The target was an HTH cro/C1-type domain-containing protein.

Target sequence: MTIQQILREKGLSRYQLSKRSGIPWATLADICSGKTALTRCSAGTLGKLSAALDIPMEELLTMTVEQRLAPDGKPKDRSYLEKDLPASLQKALDEYIQGEKDHVSYMDCLWGELYGAINSNQWSNAITLEQADYLRAKYL

Starting minibinder: SLRQELRIVEEHFDDIVKDREAMRRVRAKLESGVPLSEEDEAMYRALTNLKNQIIELERRIAAAQ

A model of the two together, with the target as the first chain:
Amino acid sequence: MTIQQILREKGLSRYQLSKRSGIPWATLADICSGKTALTRCSAGTLGKLSAALDIPMEELLTMTVEQRLAPDGKPKDRSYLEKDLPASLQKALDEYIQGEKDHVSYMDCLWGELYGAINSNQWSNAITLEQADYLRAKYL
Amino acid sequence: SLRQELRIVEEHFDDIVKDREAMRRVRAKLESGVPLSEEDEAMYRALTNLKNQIIELERRIAAAQ
């Protein structure tokens, strides 16, 4: 069970939880997004969550944030893997994304350019295997 | 193996995309609506077929892990 599931089950927005608990909105945003682990929160913050959600602190500490995983078990959003890509790969990616938005007739050319650029940069070690796998899974 | 099959398809795919002039010409014709020659149409059809094979092989490899 996750904190997001509890909020959905109780019909509480993050704003309502902030007002009920006295926890600042930004702190709750970090907790709900997974930026701040519940195990790293202060005892005071955990106490406020426990009281507002009517959940024992022990149970709260075993909770997870919803995992950002695709159905294949990989993280859903690992956008850091797309930072600082080689220029030729970034160009192929940008053209592919734009071509999808525009529904261009030459989409298979753009697919081929992107697939080839990912493989070439992987084999030359310009990107890591993790980056190459991520780009193929996300876009192709 | 599935990995060996993928490598074979990728080699053929690479042979097509390495021809930068043909890729540029076919893209430009499709973009402008100019009819492809028989040779260009065959190349583009092969590209599409290889793409579909790669996608299917990648899916099968992922399912086997």
């Amino acid at each position: 069970m996750t904190i997001q599931q509890i909020l959905r089950e109780k019909g509480l927005s993050r704003y309502q939880l902030s007002k009920r608990s006295g926890i600042p909105w930004a702190t709750l945003a970090d907790i709900c997004s997974g930026k701040t682990a519940l195990t790293r929160c202060s005892a005071g913050t955990l106490g406020k969550l426990s009281a507002a959600l009517d959940i024992p602190m022990e149970e709260l500490l075993t909770m997870t944030v919803e995992q950002r995983l695709a159905p294949d078990g990989k993280p859903k959003d690992r956008s850091y893997l797309e930072k600082d890509l080689p220029a030729s790969l970034q160009k192929a990616l940008d053209e592919y994304i734009q071509g999808e938005k525009d529904h261009v007739s030459y989409m298979d050319c753009l697919w081929g350019e992107l697939y080839g650029a990912i493989n070439s940069n992987q084999w030359s070690n310009a990107i890591t295997l993790e980056q190459a796998d991520y780009l193929r899974a996300k876009y192709l | 193996s599935l990995r060996q099959e993928l490598r074979i398809v990728e080699e053929h795919f690479d042979d097509i995309v390495k021809d930068r002039e043909a890729m540029r010409r076919v893209r430009a014709k499709l973009e402008s609506g100019v009819p492809l020659s028989e040779e260009d149409e065959a190349m583009y059809r092969a590209l599409t077929n290889l793409k579909n094979q790669i996608i299917e092989l990648e899916r099968r490899i992922a399912a086997a892990q």

All structures and effects on binding described here were computed, not measured in experiments.

## Asp14Phe

The binder with Asp14Phe was predicted to bind the target more avidly than the starting design. Asp14, on the binder's first helix, had no stable partner, whereas the phenylalanine lay against the target's Gly116 and Asn119. Glycine leaves a helix surface exposed, and covering it with a ring probably outweighed the loss of contact between binder Met23 and target Cys109. This variant became the working design.

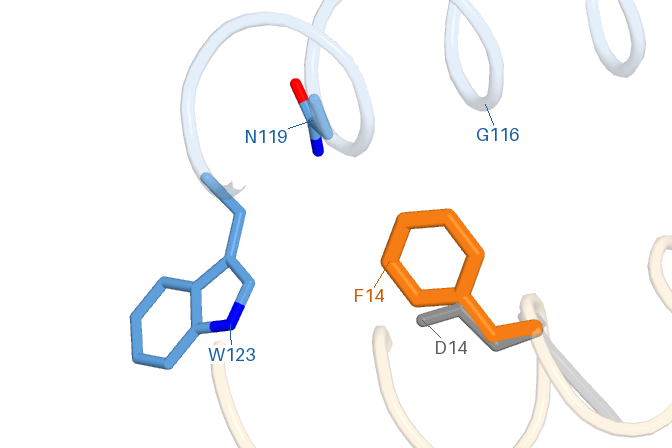
Asp14Phe near target Gly116, Asn119 and Trp123, with the old side chain in gray, the new one in orange and target residues in blue. Throughout, dashed lines are the polar contacts of just the one model drawn; only those that persist from model to model count as bonds in the text.

## Met23His

Our calculations indicated that Met23His, on the second helix, disfavored complex formation. Methionine had rested against target Glu113; histidine hydrogen-bonded to it and also reached Cys109. However, the salt bridge to Glu113 passed from binder Arg20 to Arg27, and binder Phe14 lost touch with target Asn119. The new hydrogen bond apparently did not pay for this rearrangement, and Met23 stayed.

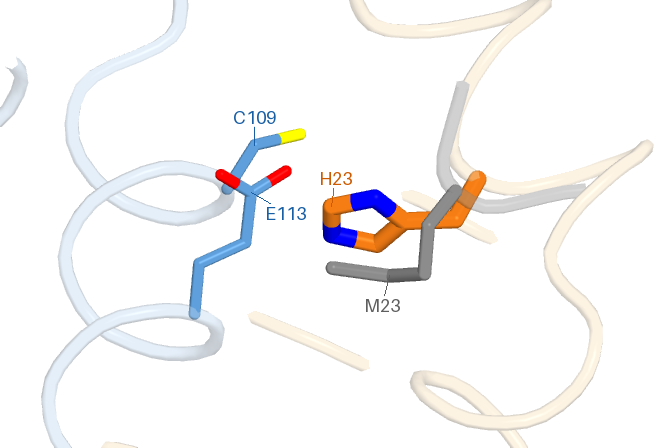
Met23His beside target Cys109 and Glu113.

## Arg20Asn

According to the structural model, Arg20Asn decreased binding. Arg20, on the second helix, had formed a salt bridge with target Glu113, while the shorter, neutral asparagine found no lasting partner. Binder Met23 regained its contact with target Cys109, but that seemed too little to replace the charge pair, so the arginine was kept.

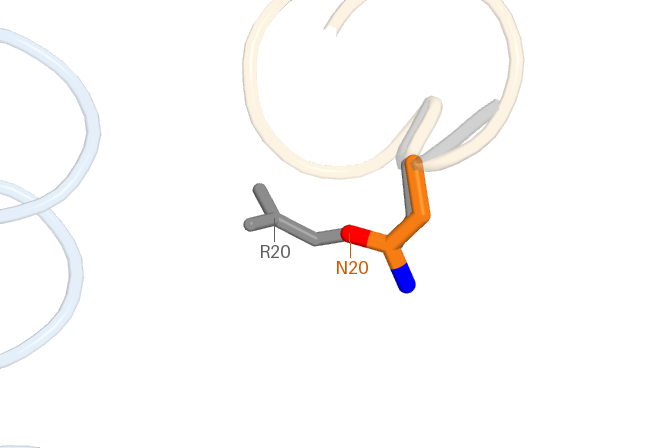
Arg20Asn, with the earlier binder superimposed on the new pose.

## Thr48Asn

With Thr48Asn, the binder was expected to bind far less avidly than the working design. Thr48, on the third helix, had sat against target Asp108 and hydrogen-bonded to it. The variant could not be placed reliably on the target, so its contacts were unknown. Threonine's compact shape and hydroxyl may have suited this spot better than an amide, and it was retained.

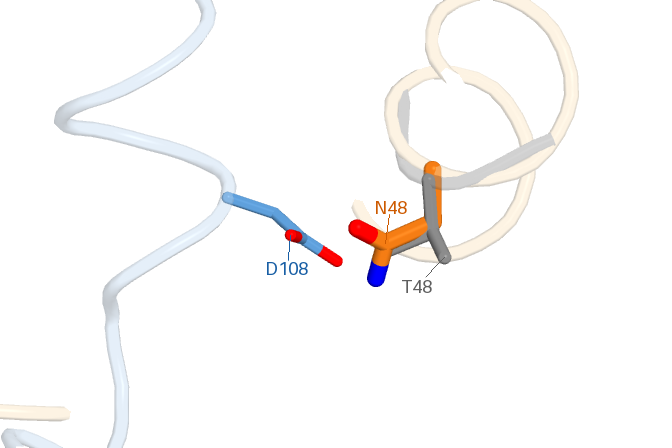
Thr48Asn near target Asp108, with the variant overlaid on the earlier design's pose.

## Met23Ala

The calculations had Met23Ala disfavoring the complex. Alanine gave up methionine's contact with target Glu113 and only grazed Cys109. As with histidine, binder Arg27 took over the Glu113 salt bridge from Arg20. A methyl group was probably too short to fill the space, and the mutation was dropped.

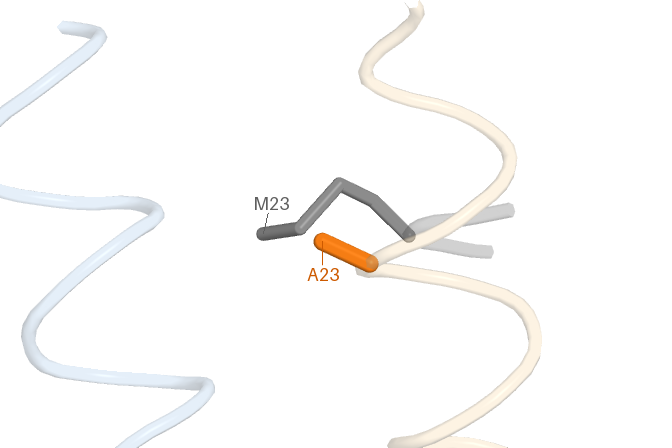
Met23Ala, with the earlier binder superimposed on the new pose.

## Glu58Arg

In the model, Glu58Arg greatly increased binding. Glu58, on the binder's third helix, had hydrogen-bonded to target Tyr115. Arginine instead lay against that ring and extended to target Arg136. This brought two positive charges close together, which is normally a cost, so the contacts explained the gain only in part. The longer side chain may have covered enough extra surface to compensate. Arg58 joined Phe14 in the working design.

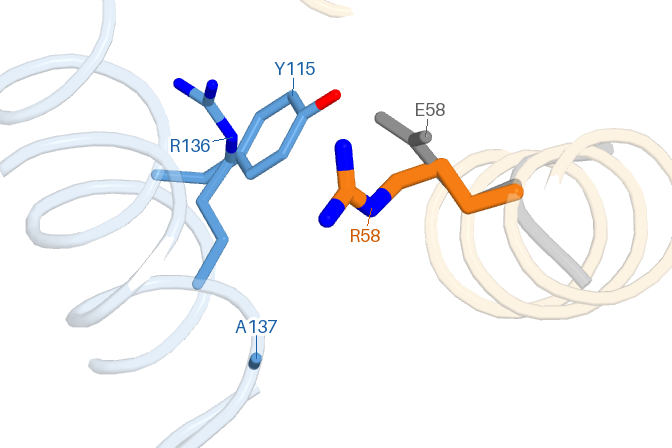
Glu58Arg with target Tyr115, Arg136 and Ala137.

## Ile54Met

The Ile54Met variant was predicted to bind much less avidly than the working design. Both side chains touched target Trp111 and Tyr115 from the third helix, but with methionine, binder Glu10 no longer rested on Tyr115 and binder Arg58 moved away from target Arg136. The rigid, branched isoleucine may have supported these neighboring contacts better than a flexible chain could. Ile54 stayed.

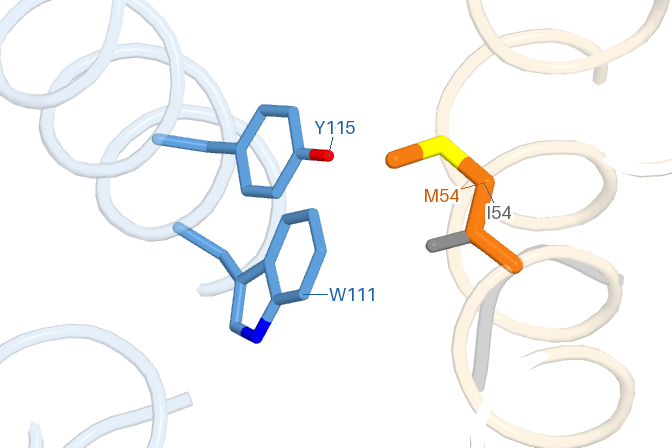
Ile54Met against target Trp111 and Tyr115, with the earlier binder overlaid on the new pose.

## Phe13Leu

Our calculations indicated that Phe13Leu, on the first helix, favored complex formation. Phenylalanine had touched target Trp111, Gly112 and Tyr115, and leucine kept the latter two. Binder Glu10 gained a hydrogen bond to target Asn119 and binder Tyr44 met target Tyr106, although binder Phe14 lost a contact it had by then made with Tyr115. A somewhat smaller hydrophobic residue perhaps let the helices settle together better. Leu13 was carried forward with Phe14 and Arg58.

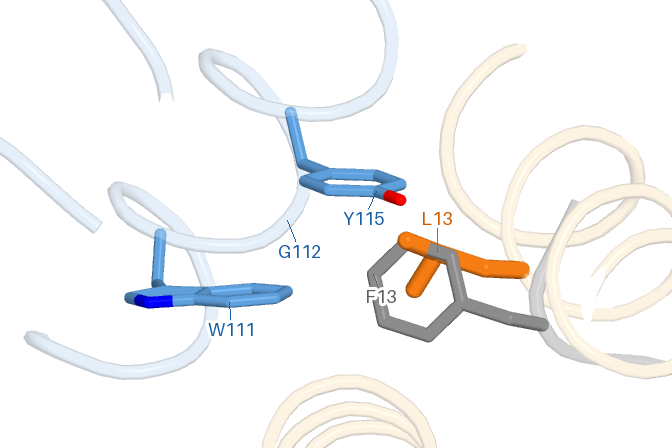
Phe13Leu among target Trp111, Gly112 and Tyr115.

## Glu10Arg

Modelled binding decreased with Glu10Arg. From the first helix, Glu10 had hydrogen-bonded to target Tyr115 and Asn119. Arginine still leaned on Tyr115 and reached target Trp123, but made neither bond, plausibly because its side chain is a donor where glutamate is an acceptor. Binder Arg58 also traded its packing against target Arg136 for a hydrogen bond to that residue's backbone. The working design kept Glu10.

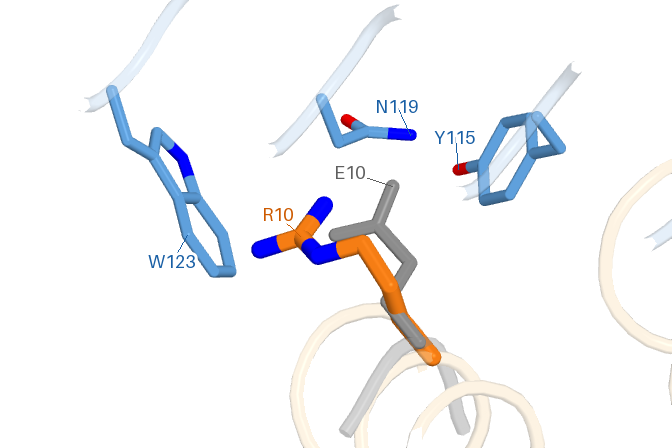
Glu10Arg with target Tyr115, Asn119 and Trp123.

## Lys51Tyr

The binder carrying Lys51Tyr was expected to bind far less avidly than the working design. Lys51, on the third helix, had lain along target Trp111 and Asp108, forming a salt bridge with the latter. Tyrosine touched both but had no charge to offer. The binder shifted, picking up contacts through Leu13 and Arg27 while its Glu10 lost hold of target Tyr115 and Asn119. Both the missing charge and the added bulk probably contributed, and lysine was retained.

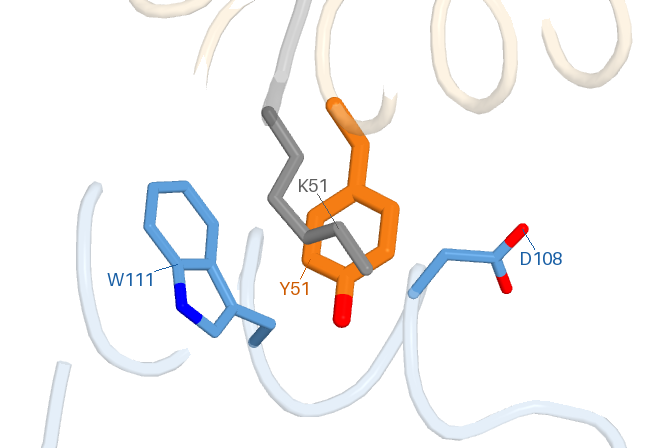
Lys51Tyr beside target Asp108 and Trp111.

## Met23Trp

By our calculations, Met23Trp strongly disfavored complex formation. Methionine now touched both Cys109 and Glu113 on the target, and tryptophan kept only Cys109. Despite new contacts from binder Arg27 and Leu47, binder Val17 left target Gly112, and the backbone hydrogen bond between binder Leu30 and target Ser105 broke. Together with histidine and alanine, this suggested that the site needed reach without the bulk of a ring. Met23 remained.

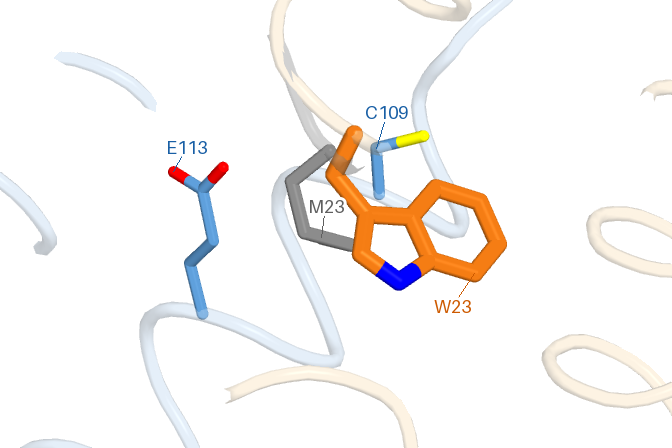
Met23Trp near target Cys109 and Glu113.

## Glu31Asp

According to the structural model, Glu31Asp left binding essentially unaffected. Either acid, on the second helix, rested against Tyr106 in a target loop, so the extra methylene seemed dispensable. Binder Arg27 added a contact with target Cys109 and a salt bridge to Glu113, without evident net benefit. The working design kept Glu31.

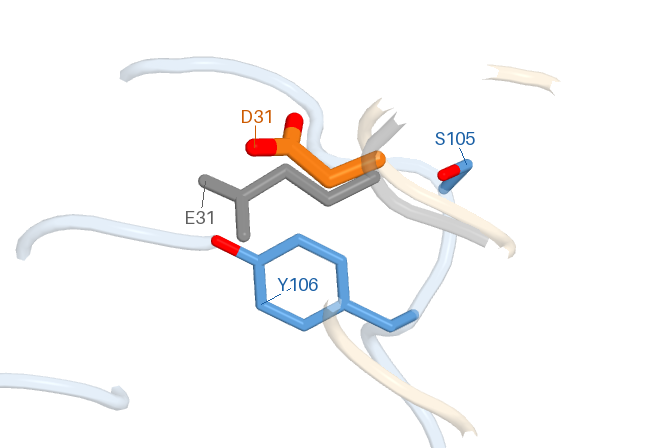
Glu31Asp next to target Ser105 and Tyr106.

## Leu13Ser

With Leu13Ser, the binder was predicted to bind much less avidly than the working design. Serine still touched target Tyr115 but no longer reached Gly112, while binder Arg27 gained a contact with target Cys109. Trimming phenylalanine to leucine had helped, but a small polar residue probably left this patch underfilled. Leucine stayed.

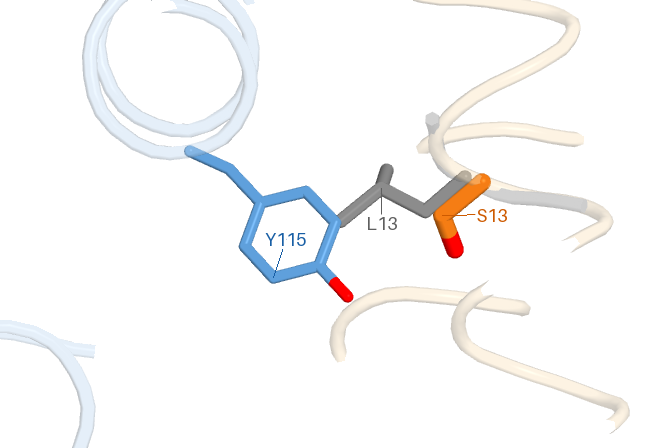
Leu13Ser by target Tyr115, with the earlier binder overlaid on the new pose.

## Leu47Asp

The calculations showed Leu47Asp strongly disfavoring the complex. Leu47, on the third helix, had covered target Cys109, whereas aspartate made no persistent contact. The binder moved: its Lys51 gained a hydrogen bond to the backbone of target Asp108, but its Leu13 came away from Gly112 and its Met23 from Cys109 and Glu113. Burying a carboxylate near the target's acidic Asp108 was likely costly, and the mutation was discarded.

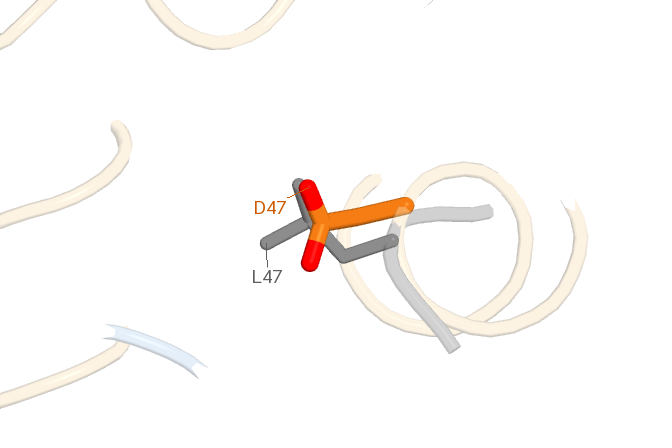
Leu47Asp, with the earlier binder superimposed on the new pose.

## Arg27Leu

In the model, Arg27Leu reduced binding. Leucine preserved this second-helix position's contact with target Tyr106 but could not replace the salt bridge to target Glu95. No other contacts changed, making the lost charge pair the likeliest cause. Arg27 was kept.

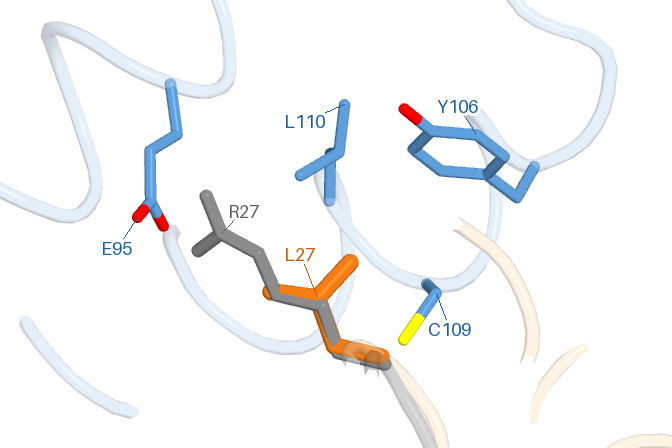
Arg27Leu with target Glu95, Tyr106, Cys109 and Leu110, the earlier binder overlaid on the new pose.

## Glu10His

The Glu10His variant was expected to bind far less avidly than the working design. Histidine kept both the packing and the hydrogen bond with target Tyr115, but lost the bond to Asn119. Binder Leu13 also left target Gly112, and binder Arg58 bonded to the backbone of target Arg136. Engaging Tyr115 alone was apparently not enough, so glutamate stayed.

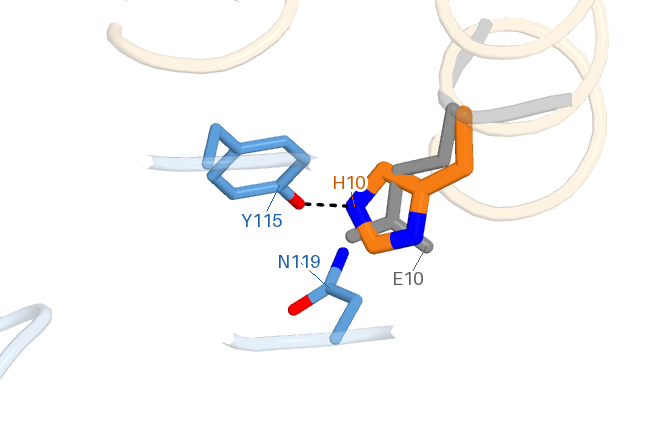
Glu10His near target Tyr115 and Asn119, with the earlier binder overlaid on the new pose.

## Glu10Leu

Our calculations indicated that Glu10Leu strongly disfavored complex formation. Leucine lay against target Tyr115 but could hydrogen-bond to neither it nor Asn119. The binder repositioned, gaining contacts through Arg27 and Leu47 while its Leu13 and Ile55 parted from target Gly112 and Trp111, respectively. Every replacement at position 10 had lost the paired hydrogen bonds, suggesting that they helped to seat the first helix. Glu10 was retained.

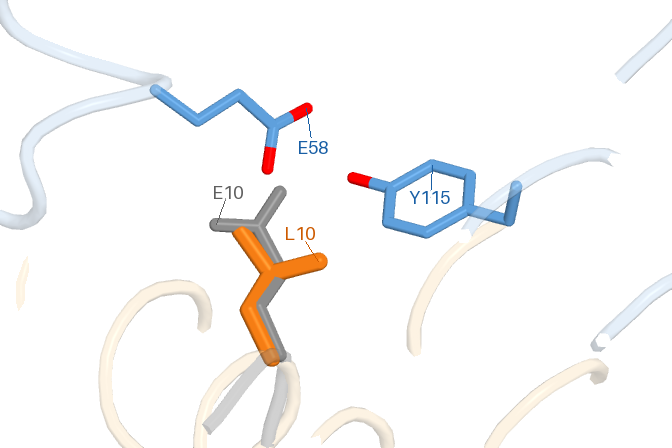
Glu10Leu with the target's own Glu58 and Tyr115, the earlier binder overlaid on the new pose.

## The resulting design and the target's preferences

The best design overall was Phe13Leu/Asp14Phe/Glu58Arg, with a confidently modelled interface and far better predicted binding than the start.

Final sequence: SLRQELRIVEEHLFDIVKDREAMRRVRAKLESGVPLSEEDEAMYRALTNLKNQIIELRRRIAAAQ

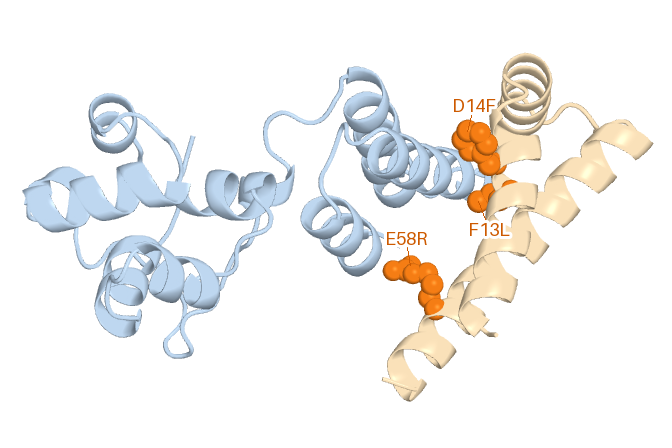
The whole final complex, with the target in pale blue, the binder in pale orange and the side chains of Phe13Leu/Asp14Phe/Glu58Arg as orange spheres.

The predictions favored a binder that covered the target helix around Cys109, Trp111, Gly112 and Tyr115 with well-fitted hydrophobic side chains: leucine at binder positions 13 and 47, flexible methionine at 23 and branched isoleucine at 54. Phenylalanine was preferred to aspartate at 14, where it ended up against target Ser120, and arginine to glutamate at 58, lying along target Tyr115 and Arg136. Binder Val17, Leu30, Tyr44 and Ile55 also lined the interface but were never varied.

The favored polar anchors were binder Glu10, hydrogen-bonded to target Tyr115 and Asn119; Thr48 and Lys51, holding target Asp108; and Arg27, paired with target Glu95. Arginine also beat asparagine at binder position 20, although its salt bridge was absent from the final model, while position 31 accepted either acid. The predictions argued against removing those anchors, placing rings at 23 or 51, shrinking 13 or 23 to a very small residue, swapping in methionine at 54, or putting a negative charge at 47.